User: The target is the copper chaperone PCu(A)C from Nitriliruptoria, possibly just one domain of it: MPRDERRASILGVVRTPPPRLRLAALLGALALSACAGGNGDPELEISPAQAAEPAAGSSQVVVEITNGGTADDTLQRADTDAAAGVEVHLTEVEDGRASMTLQDEVDIPAGETVRFRPGGLHLMLVVPDATVTEGGTFDLTLHFERSGEVTIPVEVVSMLDLAENAFDEDGTTAGTDG

The starting design is a 77-residue minibinder: MSFEEELEREMKKFAKKVVEKGIKEEKKLKFYVKVFLIQMFGGNGQKEFSLEDLEFYFKIFLRFLKKLEKVVKEADQ

Predicted structure:
């Protein structure tokens, strides 16, 4: 039931589980190629990833996934030997409240970059083990619908370092919107 | 241990790192506390917090910073 997107009803949604991200991804693809058949392959590039040192039995993981291909892909799940589980969370701020919702899948639309970062979409290690400590590294396996399994190394940094990196890129850095 | 006790303990550790790096700009500190709360609430399974929650924990965080800065200054003298 926690995954029963009742929050998606707040978005005025169709009854389908794909978040609005999938709808946004399809806007351009619905276009004009009646003969295309919608085929091609995703071509994923995955940035270096960082995880925060654990607190409260969890660790945020940040990474960027760019799909330079001609077909959409979908991140269906992630896992690691370094934790009991991996969840995907979306943090949204609306009317002065930050809310965090579990996501079942994440669309990776063709031609787009999906950014996992604090204050938005991010991965969360649940019950990380001792290898998830500042200065360490662990492997994270991402399971994509079309691209299959992709395993990446994740560098563990302090939570403060993770926050500082996010502030410079996307936070409230003076003179930048975004 | 309750979630609130764990959150305060972890916030003290977080504040130590902030003091060690000498970060004092309020805008940065508020953002950093927001990132901290996202991790703590997410790990606890709580799915939301308000701006009032953020301000409440930010005040607690500032108290920890002031205590730590006093200790550092006394040790430096």
């Amino acid at each position: 039931m926690p995954r029963d997107e009742r929050r998606a009803s707040i978005l005025g949604v169709v009854r389908t589980p794909p978040p609005r991200l999938r709808l946004a991804a399809l806007l351009g693809a619905l276009a004009l190629s009646a003969c295309a058949g919608g085929n091609g392959d995703p071509e994923l590039e995955i940035s270096p990833a960082q995880a925060a040192e654990p607190a409260a039995g969890s660790s945020q993981v940040v990474v960027e996934i760019t799909n330079g291909g001609t077909a959409d892909d979908t991140l269906q799940r992630a896992d690691t030997d370094a934790a009991a589980g991996v969840e995907v969370h979306l943090t949204e701020v609306e009317d002065g409240r930050a809310s965090m919702t579990l996501q079942d899948e994440v669309d990776i639309p063709a031609g787009e970059t999906v950014r996992f970062r604090p204050g938005g979409l991010h991965l969360m290690l649940v019950v990380p083990d001792a290898t998830v400590t500042e200065g360490g590294t662990f492997d994270l396996t991402l399971h994509f619908e079309r691209s299959g399994e992709v395993t990446i190394p994740v560098e563990v940094v302090s939570m403060l370092d993770l926050a500082e990196n996010a502030f410079d890129e996307d936070g409230t850095t003076a003179g930048t919107d975004g | 241990m309750s979630f609130e006790e764990e959150l305060e303990r972890e916030m003290k550790k977080f504040a130590k790192k902030v003091v060690e790096k000498g970060i004092k700009e309020e805008k940065k500190l508020k953002f950093y506390v927001k990132v901290f709360l996202i991790q703590m609430f997410g790990g606890n399974g709580q799915k939301e917090f308000s701006l009032e929650d953020l301000e409440f924990y930010f005040k607690i965080f500032l108290r920890f910073l002031k205590k730590l800065e006093k200790v550092v200054k006394e040790a430096d003298q």

How does it sit on the target?

Expert: The structures and binding changes described here are computed predictions, not laboratory measurements. The binder's first two helices and their connecting loop lie against a target helix bearing M159, L160 and A163, and both helices reach the target loop at A55 and A56. The second also meets target Q60, T91 and P118. The binder loop after it pairs backbone to backbone with the target strand at A98 and M100.

User: The first candidate is I23K. Binder I23, between the first two helices, rests on target L160. What happens?

Expert: Predicted affinity decreases sharply, so the starting design stays. No reliable bound arrangement emerges, leaving no new contacts to interpret. A charged lysine is presumably a poor partner for the hydrophobic L160.

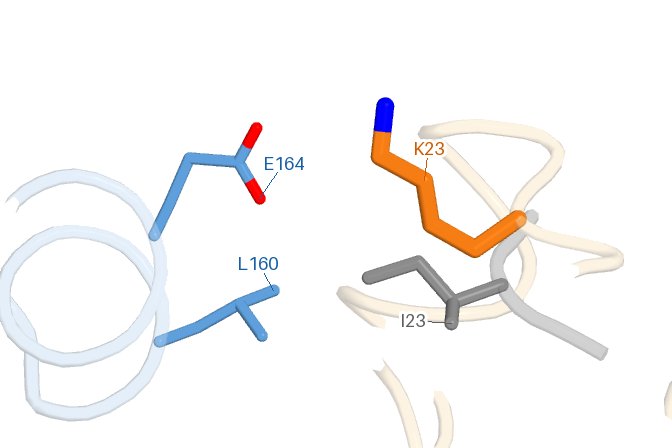
I23K beside target L160 and E164, with the old side chain gray, the new one orange and target residues blue. Each close-up shows one of several predicted models, with close polar atoms joined by dashes; a bond that most other predictions lack is treated as absent in the text.

User: What about Q39F? In the binder's second helix, Q39 hydrogen-bonds to the backbone of target E53, S58 and Q60 and to the Q60 side chain, and touches S59 and M159.

Expert: This swap is computed to be unfavorable and is dropped. Phenylalanine lies against target A52, S59, Q60 and M159, but the hydrogen bonds vanish, as does one from binder V35's backbone to Q60. Nonpolar contact apparently cannot replace the glutamine's polar network.

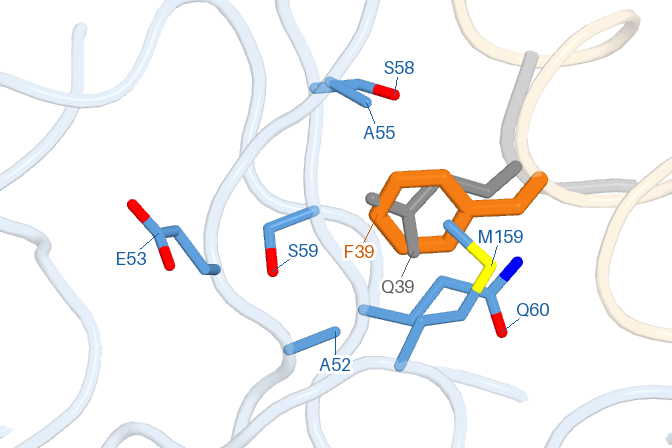
Q39F among target residues including E53, S58, Q60 and M159.

User: Binder loop residue E48 forms a salt bridge with target R97 and touches S99. How does E48F fare?

Expert: Predicted binding is essentially unchanged, and E48 stays. The ring contacts both R97 and S99. Either that offsets the lost salt bridge, or the bridge contributes little.

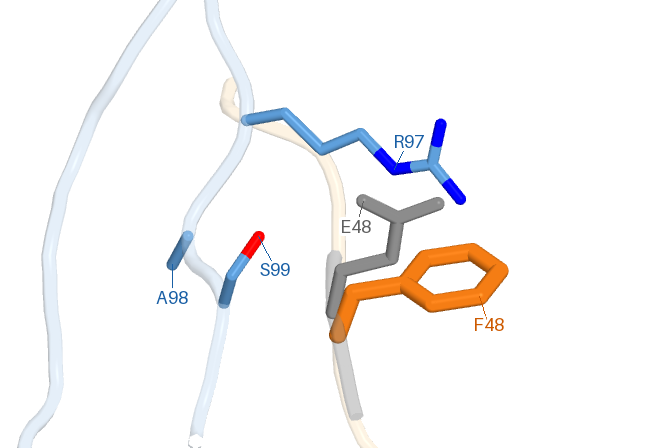
E48F beside target R97, A98 and S99.

User: And I38L, in the binder's second helix, where isoleucine leans on target T91?

Expert: It is expected to neither help nor hurt, so it is not kept. Leucine meets target M100 instead, seemingly trading one modest nonpolar contact for another.

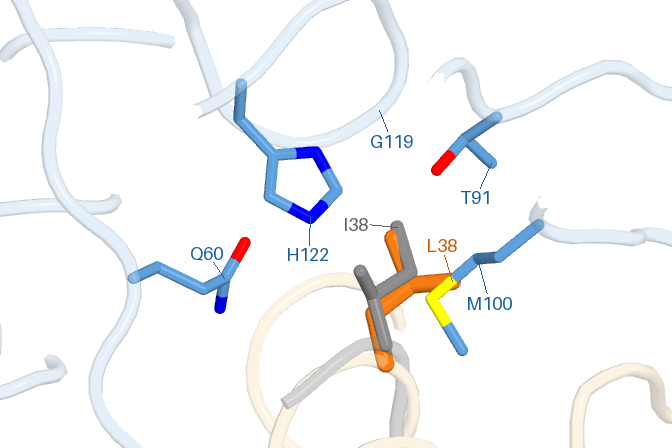
I38L with target Q60, T91, M100, G119 and H122.

User: One candidate combines F36V and G43F in that helix. Binder F36 contacts target M159, while G43 only grazes target A56, S58 and M124. What is the result?

Expert: This is expected to be a much weaker binder, and both swaps are discarded. V36 still reaches M159, and F43 presses against target A56, G57, S58, V126 and V127, while binder V18 loses target L160. Valine may cover M159 less well, or the new ring may crowd a spot that suits glycine. This pair cannot separate the two effects.

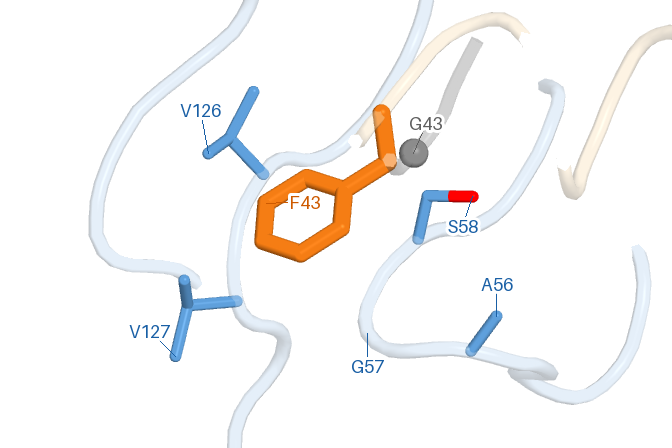
G43F against target A56, G57, S58, V126 and V127.

User: Nearby, binder M40 lies over target A55 and A56. What does M40F do?

Expert: Predicted binding is reduced, so methionine remains. Phenylalanine keeps A56 but loses A55. A flexible side chain probably follows this loop's contour better than a rigid ring.

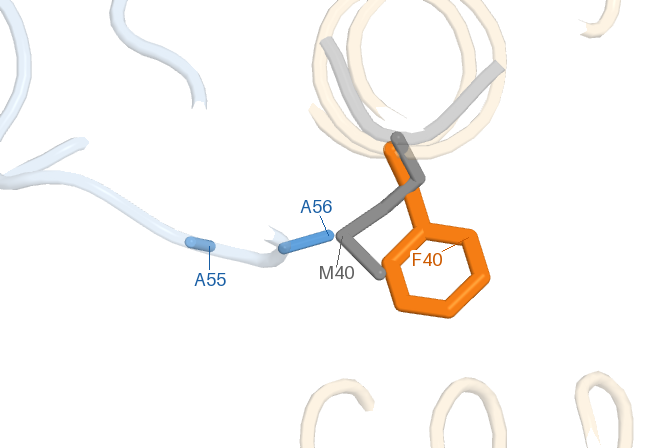
M40F at target A55 and A56.

User: Y32, in the binder's second helix, touches target L160, A163 and E164. How about Y32I?

Expert: Predicted affinity holds about level, and the swap is not adopted. Isoleucine keeps only L160, while binder K28 gains salt bridges to target E164 and D168, which may compensate for the smaller side chain.

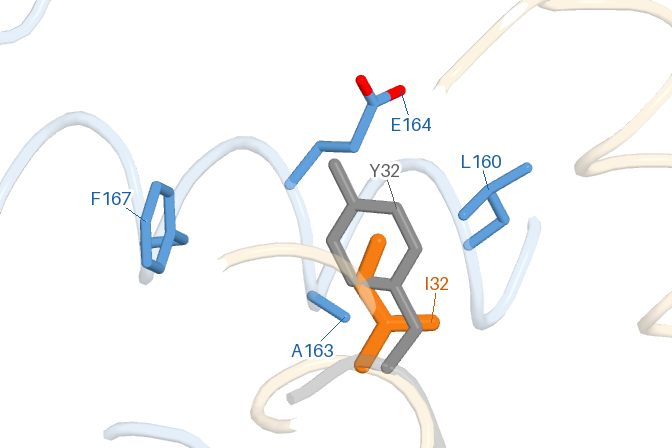
Y32I with target L160, A163, E164 and F167.

User: What if binder F36, against target M159, is changed alone, as F36E?

Expert: That is expected to hurt, so F36 stays. Glutamate still touches M159, but binder Q39 loses its hydrogen bond to the side chain of target Q60. Methionine likely prefers a large nonpolar neighbor, which would also fit the candidate containing F36V.

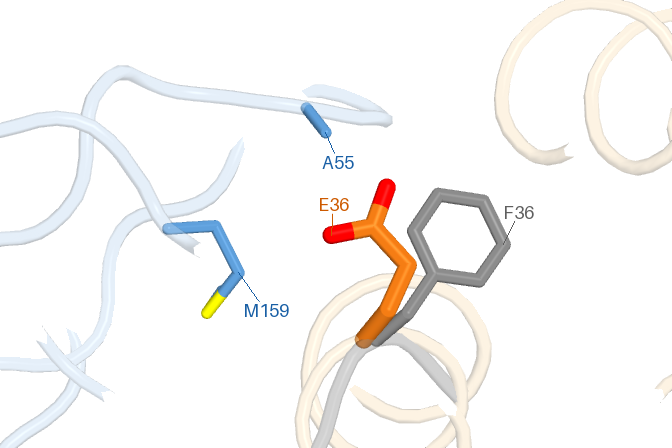
F36E near target A55 and M159.

User: Binder I38 still leans on target T91. What does I38E give?

Expert: Predicted affinity increases, making this the best design so far. Glutamate hydrogen-bonds to target T91 and the G119 backbone, and fits against T91, P118 and H122. Binder V35 and Q39 lose hydrogen bonds to target Q60, and Q39 another to E53. The site seems to offer polar partners that neither isoleucine nor leucine can use, enough to outweigh those losses.

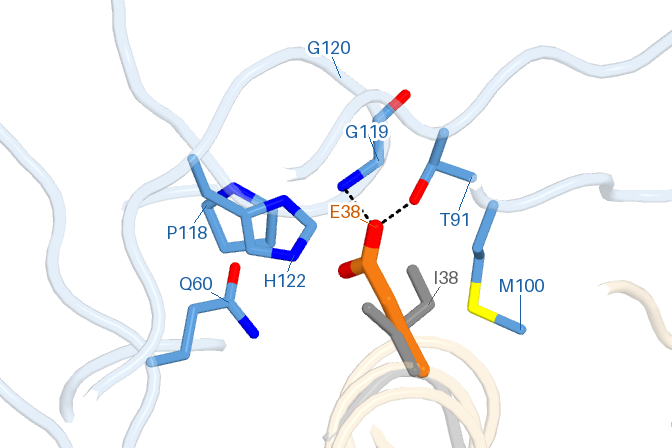
I38E among target residues including T91, P118, G119 and H122.

User: With I38E carried forward, what about K34F? Binder K34, in the second helix, has no consistent contact with the target.

Expert: The swap is computed to be favorable and joins I38E in the best design so far. The ring reaches target T91, V93, A98 and T176, and binder E38 gains a hydrogen bond to target Q60. The likely benefit is that an idle position now covers a largely nonpolar patch on the target's strands.

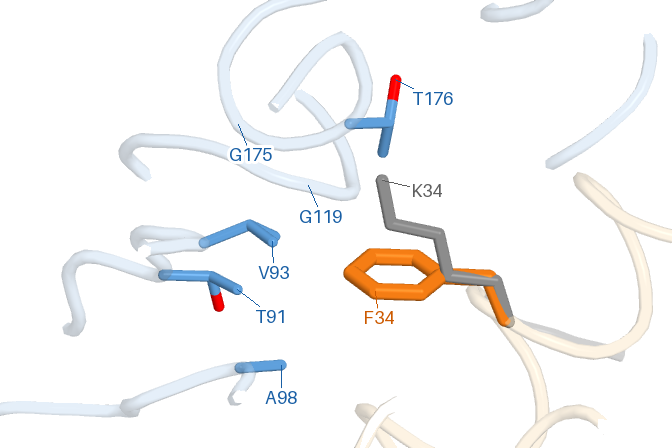
K34F with target residues including T91, V93, A98 and T176.

User: Binder loop residue K47 pairs its backbone with that of target M100. How does K47Q compare?

Expert: Predicted binding is much the same, and K47 is retained. Glutamine makes the same backbone hydrogen bond, which probably explains the indifference to the side chain.

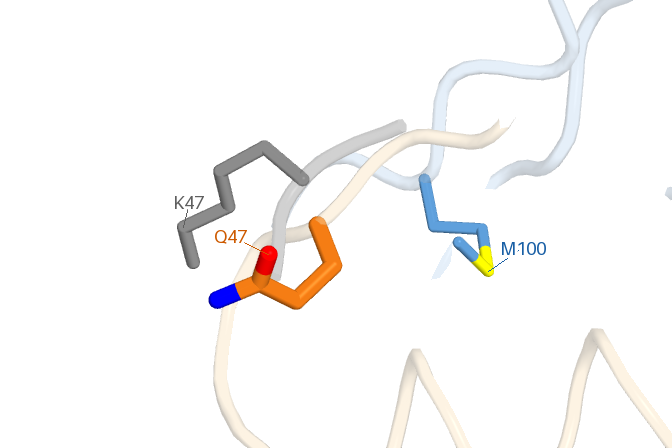
K47Q beside target M100, with the old binder laid onto the new pose.

User: What about F49I together with L54F? In that loop, binder F49 shares a backbone hydrogen bond with target A98 and touches A98 and M100. L54, in the binder's third helix, makes no lasting contact.

Expert: Predicted binding is improved, and both swaps enter the best design so far. I49 keeps the backbone bond and the M100 contact, while F54 merely brushes target G175. Binder Y32 gains target F167 and binder Q39 gains S59, but other contacts go, including binder L51's backbone bond to target G96. These shifts do not clearly explain the gain, and neither swap can be credited alone.

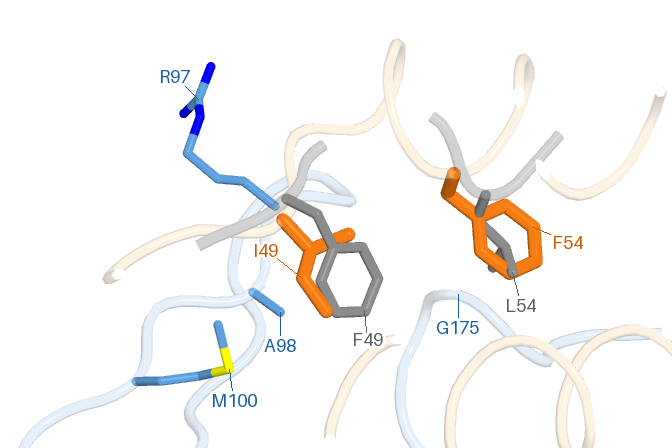
F49I and L54F with target R97, A98, M100 and G175.

User: E25, in the loop between the binder's first two helices, has no regular partner on the target. What follows from E25D?

Expert: It is computed to be roughly neutral and is left out. Aspartate finds no partner either, so shortening the side chain presumably leaves the interface undisturbed.

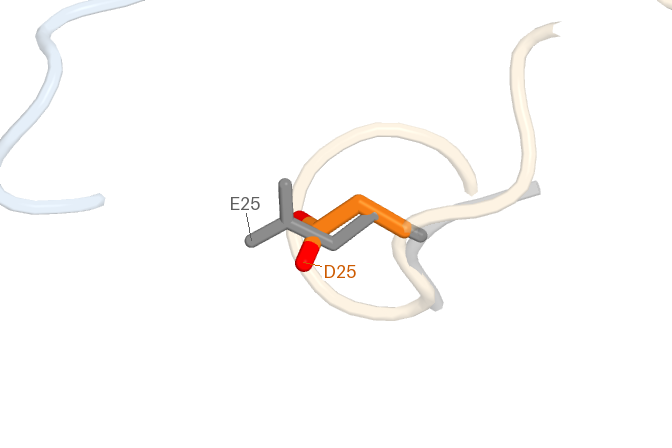
E25D, with no target residue close enough to be drawn.

User: And V35H? This valine in the binder's second helix sits against target P118 and A163.

Expert: Predicted affinity decreases, so V35 stays. Histidine keeps P118 and adds a hydrogen bond to the target's G119 backbone, but loses A163. A compact nonpolar side chain seems to fit this space better, even without that bond.

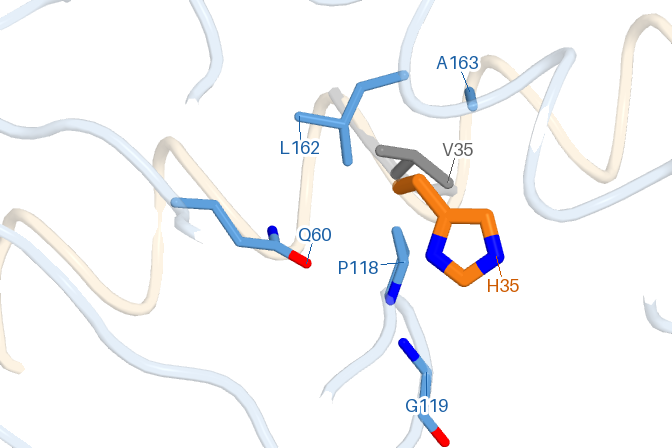
V35H among target Q60, P118, G119, L162 and A163.

User: Binder Y32 now touches target L160, A163, E164 and F167. What does Y32L change?

Expert: The candidate is expected to bind about as well, and tyrosine is kept. Leucine holds all those contacts except F167, and binder K28 again forms a salt bridge with target E164. Together with Y32I, this suggests that an aliphatic side chain covering L160 can stand in for the ring.

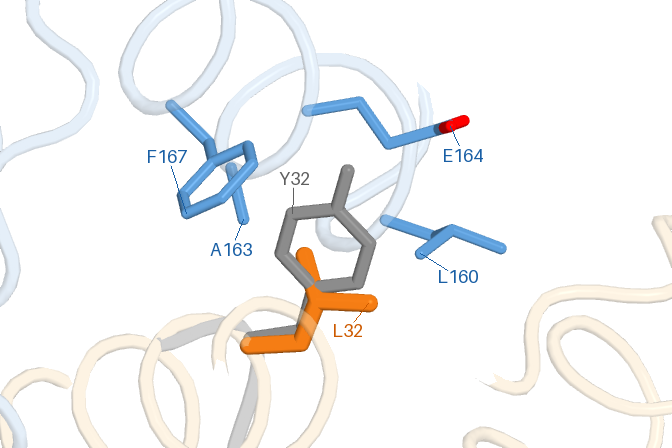
Y32L with target L160, A163, E164 and F167.

User: K27, early in the binder's second helix, rests on target F167. What about reversing its charge with K27E?

Expert: Predicted affinity hardly moves, so K27 remains. Glutamate only skims F167, suggesting that neither this contact nor the positive charge matters much.

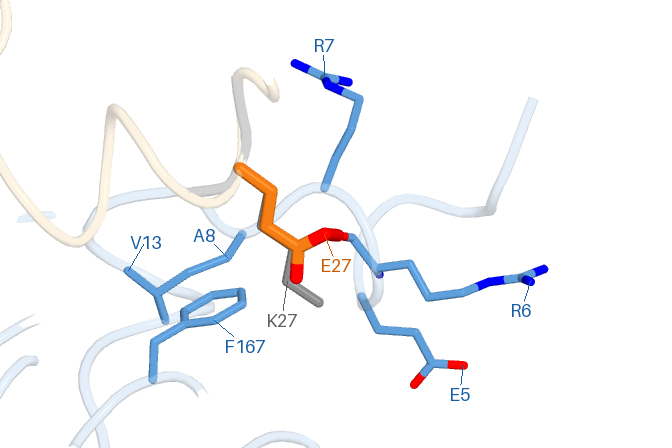
K27E with target residues including R6, R7 and F167, with the old binder laid onto the new pose.

User: In the binder's first helix, K17 makes a salt bridge with target E134 and touches S158. How does K17A do?

Expert: Predicted binding is about unchanged, and the swap is not taken up. Alanine loses both contacts and just grazes target L160. The salt bridge may be worth little, as is common where water competes for the charges.

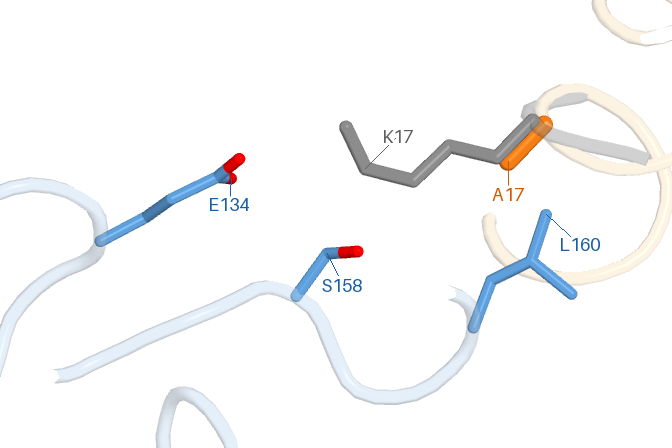
K17A near target E134, S158 and L160.

User: Which design comes out best overall?

Expert: The one carrying K34F, I38E, F49I and L54F: MSFEEELEREMKKFAKKVVEKGIKEEKKLKFYVFVFLEQMFGGNGQKEISLEDFEFYFKIFLRFLKKLEKVVKEADQ

It is expected to be a much stronger binder than the starting design, and its interface is predicted with confidence.

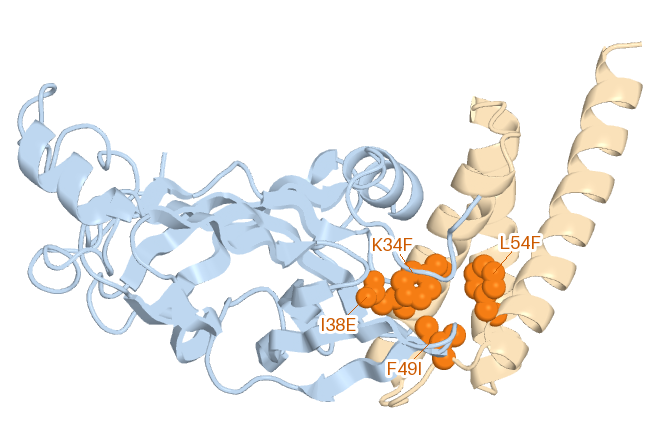
The whole final complex, with the target pale blue, the binder pale orange and the side chains changed by K34F, I38E, F49I and L54F as orange spheres.

User: What does this target want from a binder?

Expert: The predictions favor a polar center flanked by nonpolar contacts. At the center, binder Q39 hydrogen-bonds to the target backbone at S58 and Q60, while binder E38 engages target Q60, T91 and G119. Against the target helix, they favor hydrophobic binder residues: I23 on L160, F36 on M159 and a compact V35 between A163 and P118. Binder F14, V18 and F31 also line that helix, though no swap tests them.

Elsewhere, the predictions favor a flexible M40 over target A55 and A56, and an aromatic F34 by target A98. Binder positions 47 and 49 hold the target strand through their backbones, and I49 with F54 is favored as a pair. Binder positions 17, 25, 27, 47 and 48 tolerate the swaps tried, and position 32 accepts leucine or isoleucine.

The changes to avoid in the binder, by these predictions, are charge at 23 or 36, a bulky ring at 35 or 40, loss of the hydrogen-bonding side chain at 39, and F36V combined with G43F.